Researcher: This site asks a binder to satisfy the backbone hydrogen bonds of an exposed strand while covering a neighbouring helix that mixes greasy and polar side chains. The target is citrate lyase holo-[acyl-carrier protein] synthase from Anaerosolibacter sp.

Target sequence: MNDSDDVLQMILSARELRANRQKDLLERLGHSLVCFTLNIPGPDKNAVLYEHIHQEGLSHFLQLLQEKKVSVIHWEVEQSILGMEGYISVDLESALLKRMTIEIEDKHPLGRIFDFDVFGPDSSVWNRTSLGKERRKCLLCEDTAILCARSRRHSLEDLINKIHNMGKAYFNR

Starting minibinder, 81 residues: QFRLSFNLRNQALVLIQVRLWRRLHRKYWRKLRRRLRRRGGGGESEEELERELSREFWAEYARRMRRAQREQEEEEEEEEQ

This is the structural model for those sequences.
Amino acid sequence: MNDSDDVLQMILSARELRANRQKDLLERLGHSLVCFTLNIPGPDKNAVLYEHIHQEGLSHFLQLLQEKKVSVIHWEVEQSILGMEGYISVDLESALLKRMTIEIEDKHPLGRIFDFDVFGPDSSVWNRTSLGKERRKCLLCEDTAILCARSRRHSLEDLINKIHNMGKAYFNR
Amino acid sequence: QFRLSFNLRNQALVLIQVRLWRRLHRKYWRKLRRRLRRRGGGGESEEELERELSREFWAEYARRMRRAQREQEEEEEEEEQ
Repeated sequence: MNDSDDVLQMILSARELRANRQKDLLERLGHSLVCFTLNIPGPDKNAVLYEHIHQEGLSHFLQLLQEKKVSVIHWEVEQSILGMEGYISVDLESALLKRMTIEIEDKHPLGRIFDFDVFGPDSSVWNRTSLGKERRKCLLCEDTAILCARSRRHSLEDLINKIHNMGKAYFNR
Repeated sequence: QFRLSFNLRNQALVLIQVRLWRRLHRKYWRKLRRRLRRRGGGGESEEELERELSREFWAEYARRMRRAQREQEEEEEEEEQ
């Protein structure tokens, strides 16, 4: 087995572990679940700056829930070859929770890097379009992220540089 | 890498997490900027410094969050007496 096959197996194993953890938390806790990651293109998901960006998004989300007097049942964060993953079990109806997370993604200065997935206690998935919201914007332009990705409009280097510039500007303010 | 997991049925721990993150995060960036000025910054040396300071950050963060959780549990046990 060569080095590229080993990395693929590590990625597949990490994806399986995330899926199992998500299922376990939904079944055991019986509440809405937020799975929080970063939209980092390319193979390196674990630069130190990304750890800080992830914690900023997590702390911002937790603070917002506290301010709105919404109970957080459980939270955890893990780091794997796939990068940082946050799991936040929340006592809130999942449509309302998704609206909150979309607002963070749209308004926080780092929000276009954030990716908050929201699941109901029945494992239902909530997305922007089911709530009448616009699709996620590209990091570099006003088109949707999916359109820019499919057209390969921006180089990997440009996207990575944008993320690094956004993070450094945010934390140095 | 790592996994950090906390039961937050007590909302006080949520506030502690948020305040701790902000304090330690500012400390991390202040240290990084100071160390980079002394070294001239950039390159492979900068990456090594970031990893060193990040390990310190996560170790301290984990230690303080675990302490806060234990103190919360101890207070609850004492109140039951």

Modeller: The binder pairs a strand with that edge and lays two helices alongside. Every structure and binding outcome here is computed, and none is measured.

Researcher: Binder R33 only grazes target F171 and N172. Which direction does binding move with R33Y?

Modeller: Downward, in the prediction. Tyrosine finds no steady contact, and binder Q17 loses its hydrogen bond to target Q55. A flexible, charged residue may suit this fringe better.

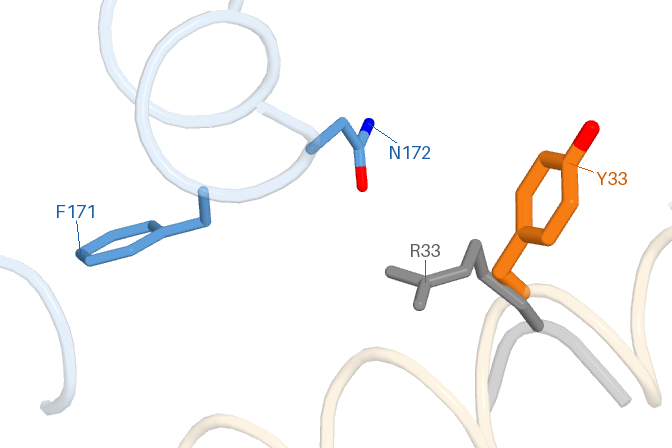
R33Y near target F171 and N172, with the old side chain gray, the new one orange and target residues blue. Dashes in these pictures mark polar contacts in a single prediction; the text goes by what most predictions agree on, which may be fewer bonds.

Researcher: Before I order R33F, replacing the same peripheral arginine, does it hurt binding?

Modeller: Yes, predicted binding suffers. Phenylalanine rests against target N172, but the bond to target Q55 goes again. Neither ring seems to make up for the arginine.

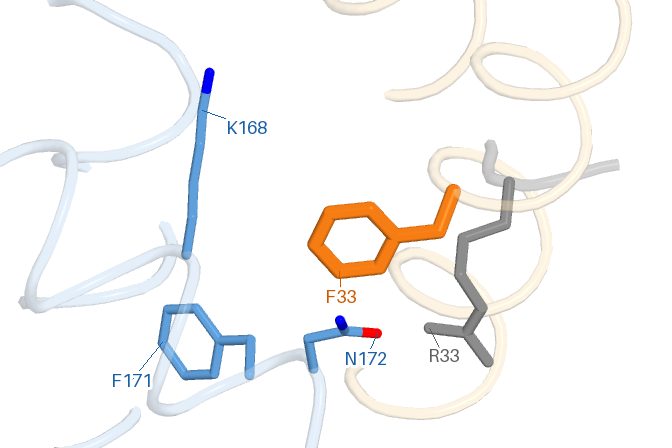
R33F near target K168, F171 and N172.

Researcher: Binder V14, on the first helix, sits against target L62 and V72. Is binding impaired by V14H?

Modeller: Yes, it is modelled as impaired. Histidine adds target L65 and Q66 and bonds to the L62 backbone, but binder Q17 loses its hydrogen bonds to target Q55 and S59. The larger residue probably disturbs its neighbour.

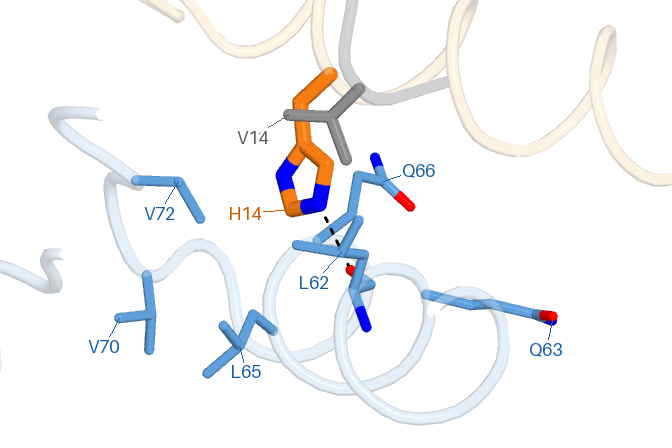
V14H among target L62, L65, Q66 and V72.

Researcher: Binder N10, early in that helix, has no steady target contact. My colleague thinks N10P binds more poorly than the incumbent. Is that true?

Modeller: No, it is predicted to bind more strongly, and this candidate becomes the incumbent. Proline meets target V72, and binder L13 reaches target W75. Proline's restricted backbone may steady the start of the helix.

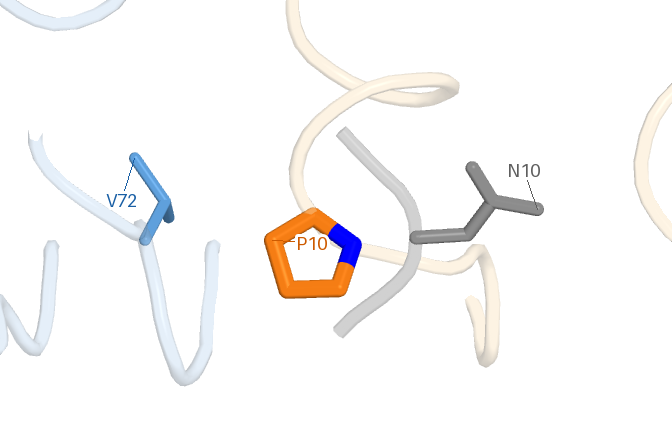
N10P beside target V72.

Researcher: Binder Q17 hydrogen-bonds to target Q55 and S59 and touches L62. I only have budget for improvements. Does Q17N qualify?

Modeller: It doesn't; computed binding falls sharply. Asparagine merely brushes target L62 and W75. One methylene shorter, it apparently cannot bring its amide to either polar partner.

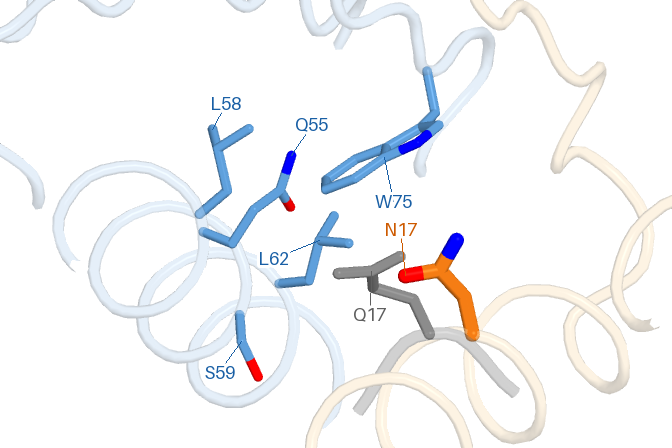
Q17N with target Q55, S59, L62 and W75.

Researcher: Binder V18 leans on target Q63. Which way does binding move with V18A?

Modeller: Downward, as modelled. Alanine scarcely reaches Q63, and binder Q17 loses its bond to target Q55. Valine's bulk probably helps seat the helix.

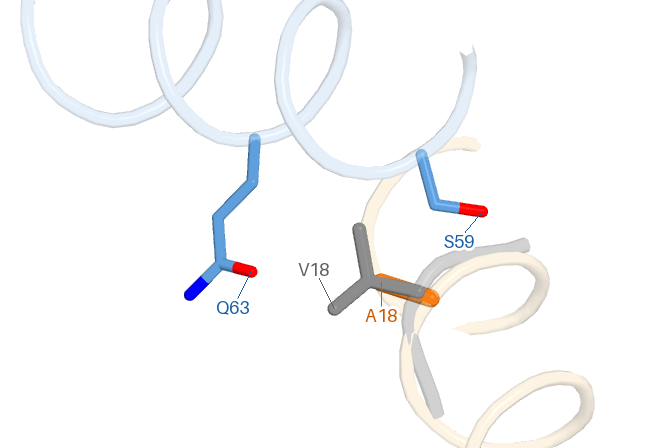
V18A beside target S59 and Q63.

Researcher: On the binder strand, S5 lies against target E76. Before S5K goes on the order sheet, does it hurt?

Modeller: Yes, predicted binding suffers badly. Lysine still touches E76 but brings its positive charge near target R21, so repulsion is a likely cause.

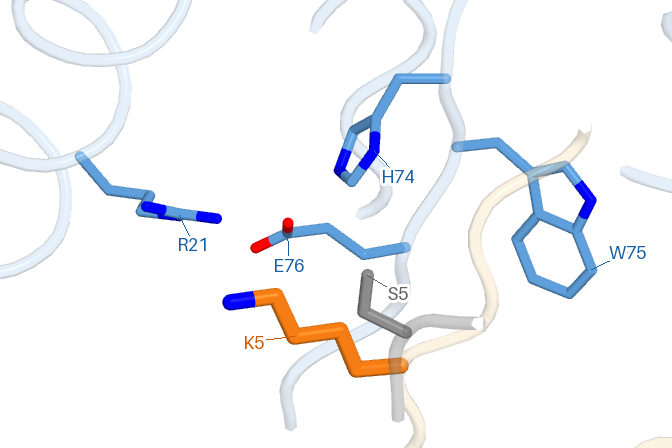
S5K with target R21, H74, W75 and E76.

Researcher: In the incumbent, V14 contacts target L62 and Q66. Is binding impaired by V14A?

Modeller: Yes, severely, in the prediction. Alanine keeps Q66 but loses L62, suggesting that a methyl group is too small to cover this hydrophobic spot.

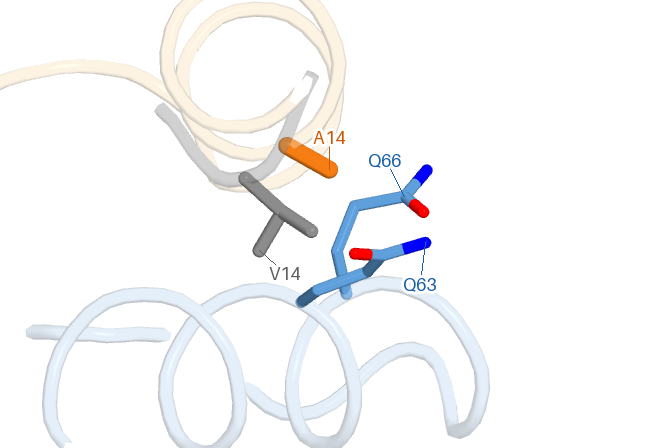
V14A near target Q63 and Q66, with the old binder laid onto the new pose.

Researcher: Binder W29 touches target L49 and hydrogen-bonds to H52. Does W29Q bind more poorly, as my colleague suspects?

Modeller: No, computed binding is stronger, so W29Q joins N10P in the incumbent. Glutamine only skims target F171 and N172, while binder F6 regains a backbone bond to target W75 and binder L13 meets target L62. Removing the bulky ring may let the rest settle better.

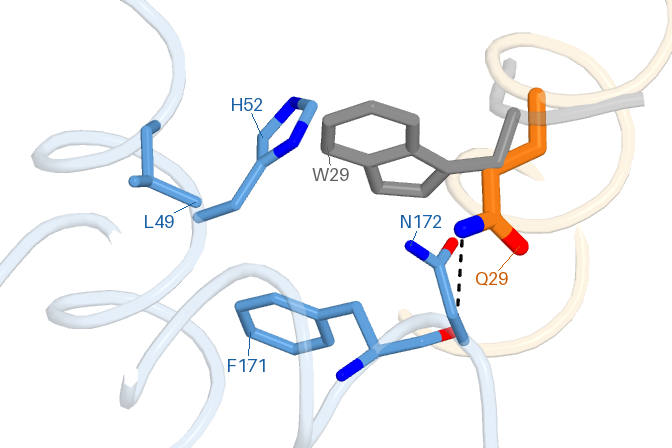
W29Q with target L49, H52, F171 and N172.

Researcher: Binder P10 now rests on target S71. Does P10L earn a place in my budget?

Modeller: It doesn't; expected binding drops steeply. The complex cannot be placed reliably, so there are no new contacts to interpret. Proline outdoing both asparagine and leucine suggests that backbone shape matters here.

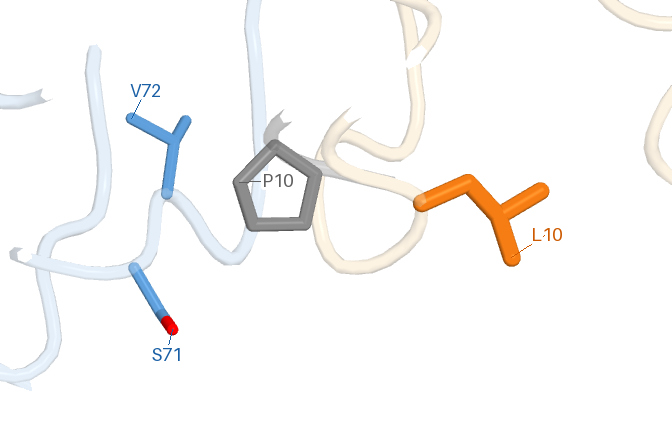
P10L near target S71 and V72, with the variant laid onto the earlier design's pose.

Researcher: On the binder's second helix, W58 hydrogen-bonds to target E51 and packs against E51, Q55 and M84. Where does W58F take binding?

Modeller: Far downward, in the model. Phenylalanine touches target E51, H52 and Q55, but the pose shifts and binder F2 loses its backbone bond to target Q79. The indole's NH and its reach to M84 probably anchor the arrangement.

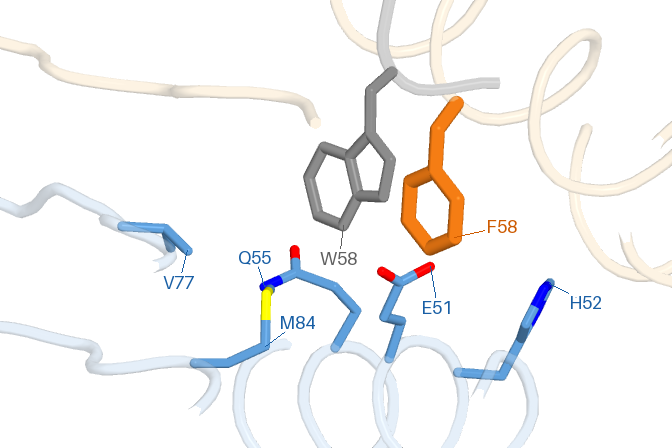
W58F among target E51, H52, Q55 and M84.

Researcher: Back at binder V14, against target L62 and Q66, would ordering V14I cost me binding?

Modeller: Yes, predicted binding suffers. Isoleucine keeps both contacts, but binder L13 leaves target L62 and binder P10 leaves target S71. With histidine and alanine also worse, the space seems sized for valine.

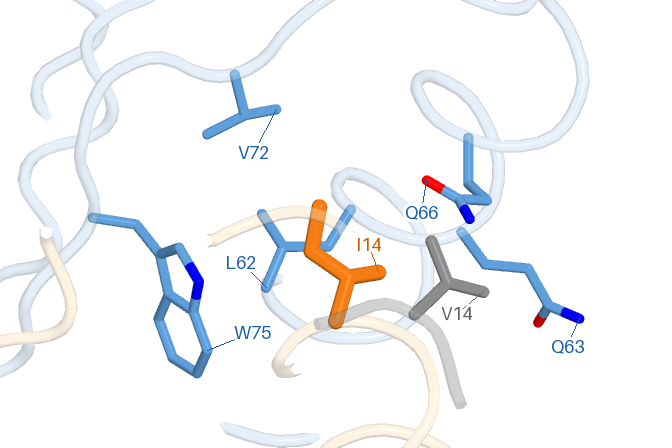
V14I among target L62, Q63, Q66 and V72.

Researcher: Binder W21 covers target H52, Q55, E56 and F171, and hydrogen-bonds to E56. Is binding impaired by W21Y?

Modeller: Yes, greatly, by the prediction, and no trustworthy pose emerges. Presumably tyrosine cannot reproduce the indole's breadth and donor geometry together.

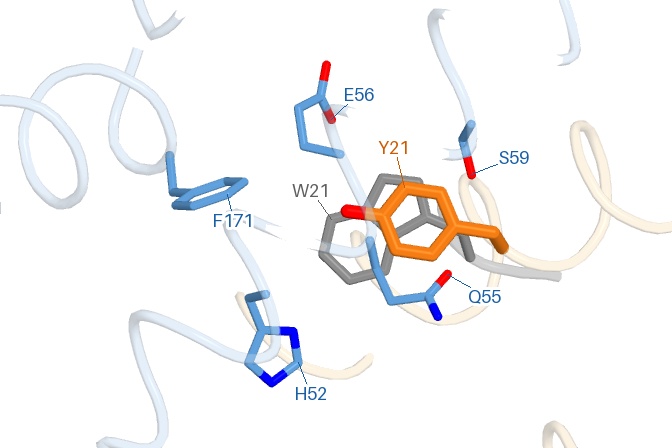
W21Y with target H52, Q55, E56 and F171.

Researcher: Binder L4 pairs backbone to backbone with target V77. My colleague expects L4W to bind more poorly. What is your opinion?

Modeller: The prediction agrees with your colleague. The backbone bond survives, but binder L13 loses target L62 and V72. Accommodating the large ring may displace the first helix.

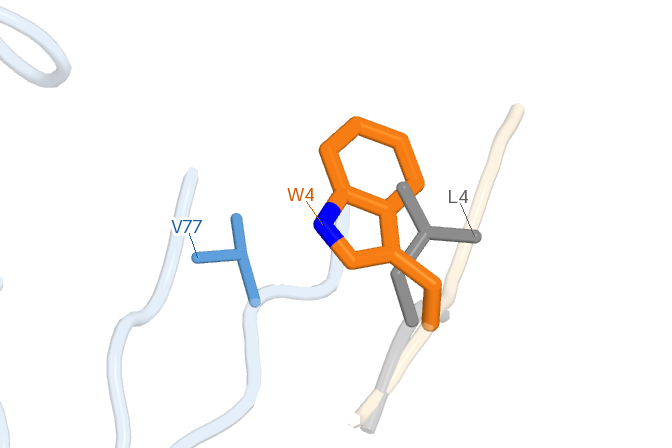
L4W beside target V77.

Researcher: Binder F2 lies over target E78, Q79 and M84, with a backbone bond to Q79. Does F2L qualify as an improvement worth paying for?

Modeller: It doesn't; modelled binding goes down. Leucine keeps the bond and M84 but loses the other packing, and binder Q1 leaves target Q79 and S80. The broad ring likely holds down this end of the strand.

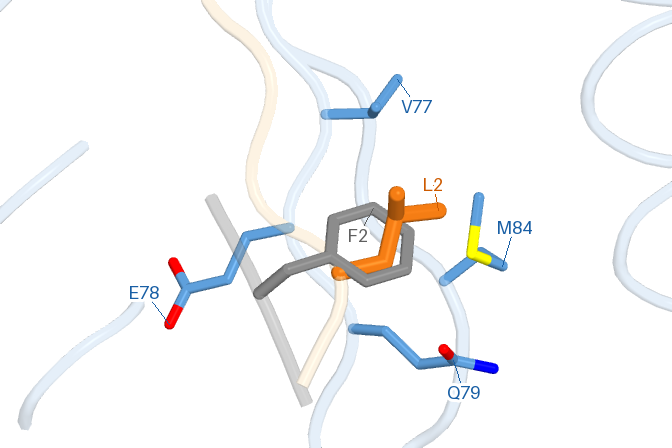
F2L with target V77, E78, Q79 and M84.

Researcher: Binder L4's steady contact is that backbone bond to target V77. Which direction does binding move with L4A?

Modeller: Sharply downward, as computed. The bond persists, yet binder F2 loses its packing against target Q79 and M84. The position's own contacts don't explain this. Since tryptophan also does worse, a medium-sized side chain may support the strand best.

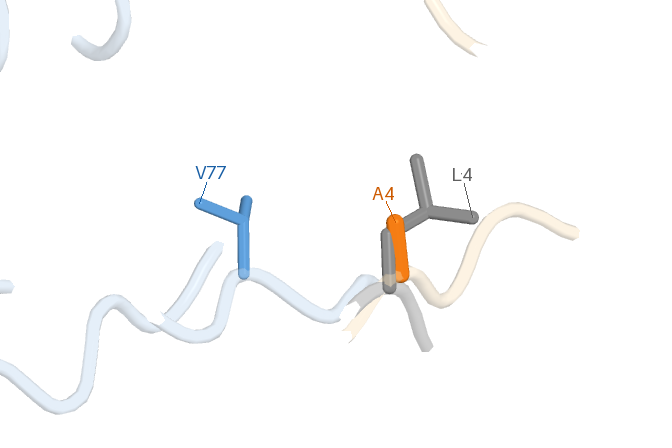
L4A beside target V77.

Researcher: Binder Y28 rests on target V48 and H52. Before I order Y28L, does it hurt?

Modeller: Yes, binding is expected to suffer. Leucine makes no lasting contact, and binder W21 loses its bond to target E56. The ring's longer reach probably matters.

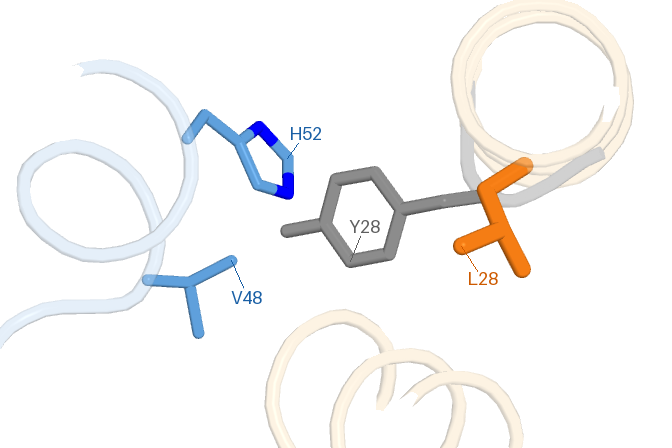
Y28L near target V48 and H52.

Researcher: Which candidate is best overall?

Modeller: The one carrying the substitutions N10P/W29Q, which has a confidently modelled interface and is predicted to bind far better than the start.

Its sequence: QFRLSFNLRPQALVLIQVRLWRRLHRKYQRKLRRRLRRRGGGGESEEELERELSREFWAEYARRMRRAQREQEEEEEEEEQ

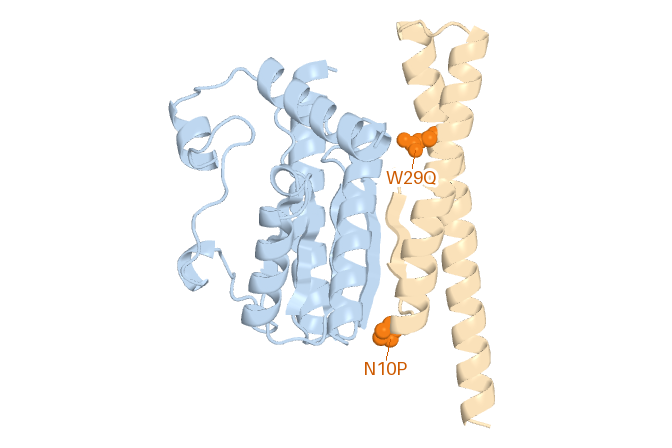
The whole final complex, with the target pale blue, the binder pale orange and the N10P/W29Q side chains as orange spheres.

Researcher: What does this target want from a binder?

Modeller: The predictions favor a strand whose F2, L4 and F6 pair with the backbone of target Q79, V77 and W75, with an aromatic ring at binder position 2, a medium aliphatic side chain at 4 and a small neutral one at 5.

On the binder's first helix, they favor proline at 10, valines at 14 and 18, and a glutamine at 17 to reach target Q55 and S59. Binder W21 and W58 combine broad packing with hydrogen bonds to target E56 and E51 respectively, while binder Y28 covers target V48 and H52. At binder position 29, glutamine is preferred to tryptophan.

They disfavor lysine at binder position 5, near target R21, as well as aromatic rings at binder position 33, resizing its residues 4 or 14 in either direction, and shrinking 2, 17, 18, 21, 28 or 58, even by substitutions that look conservative.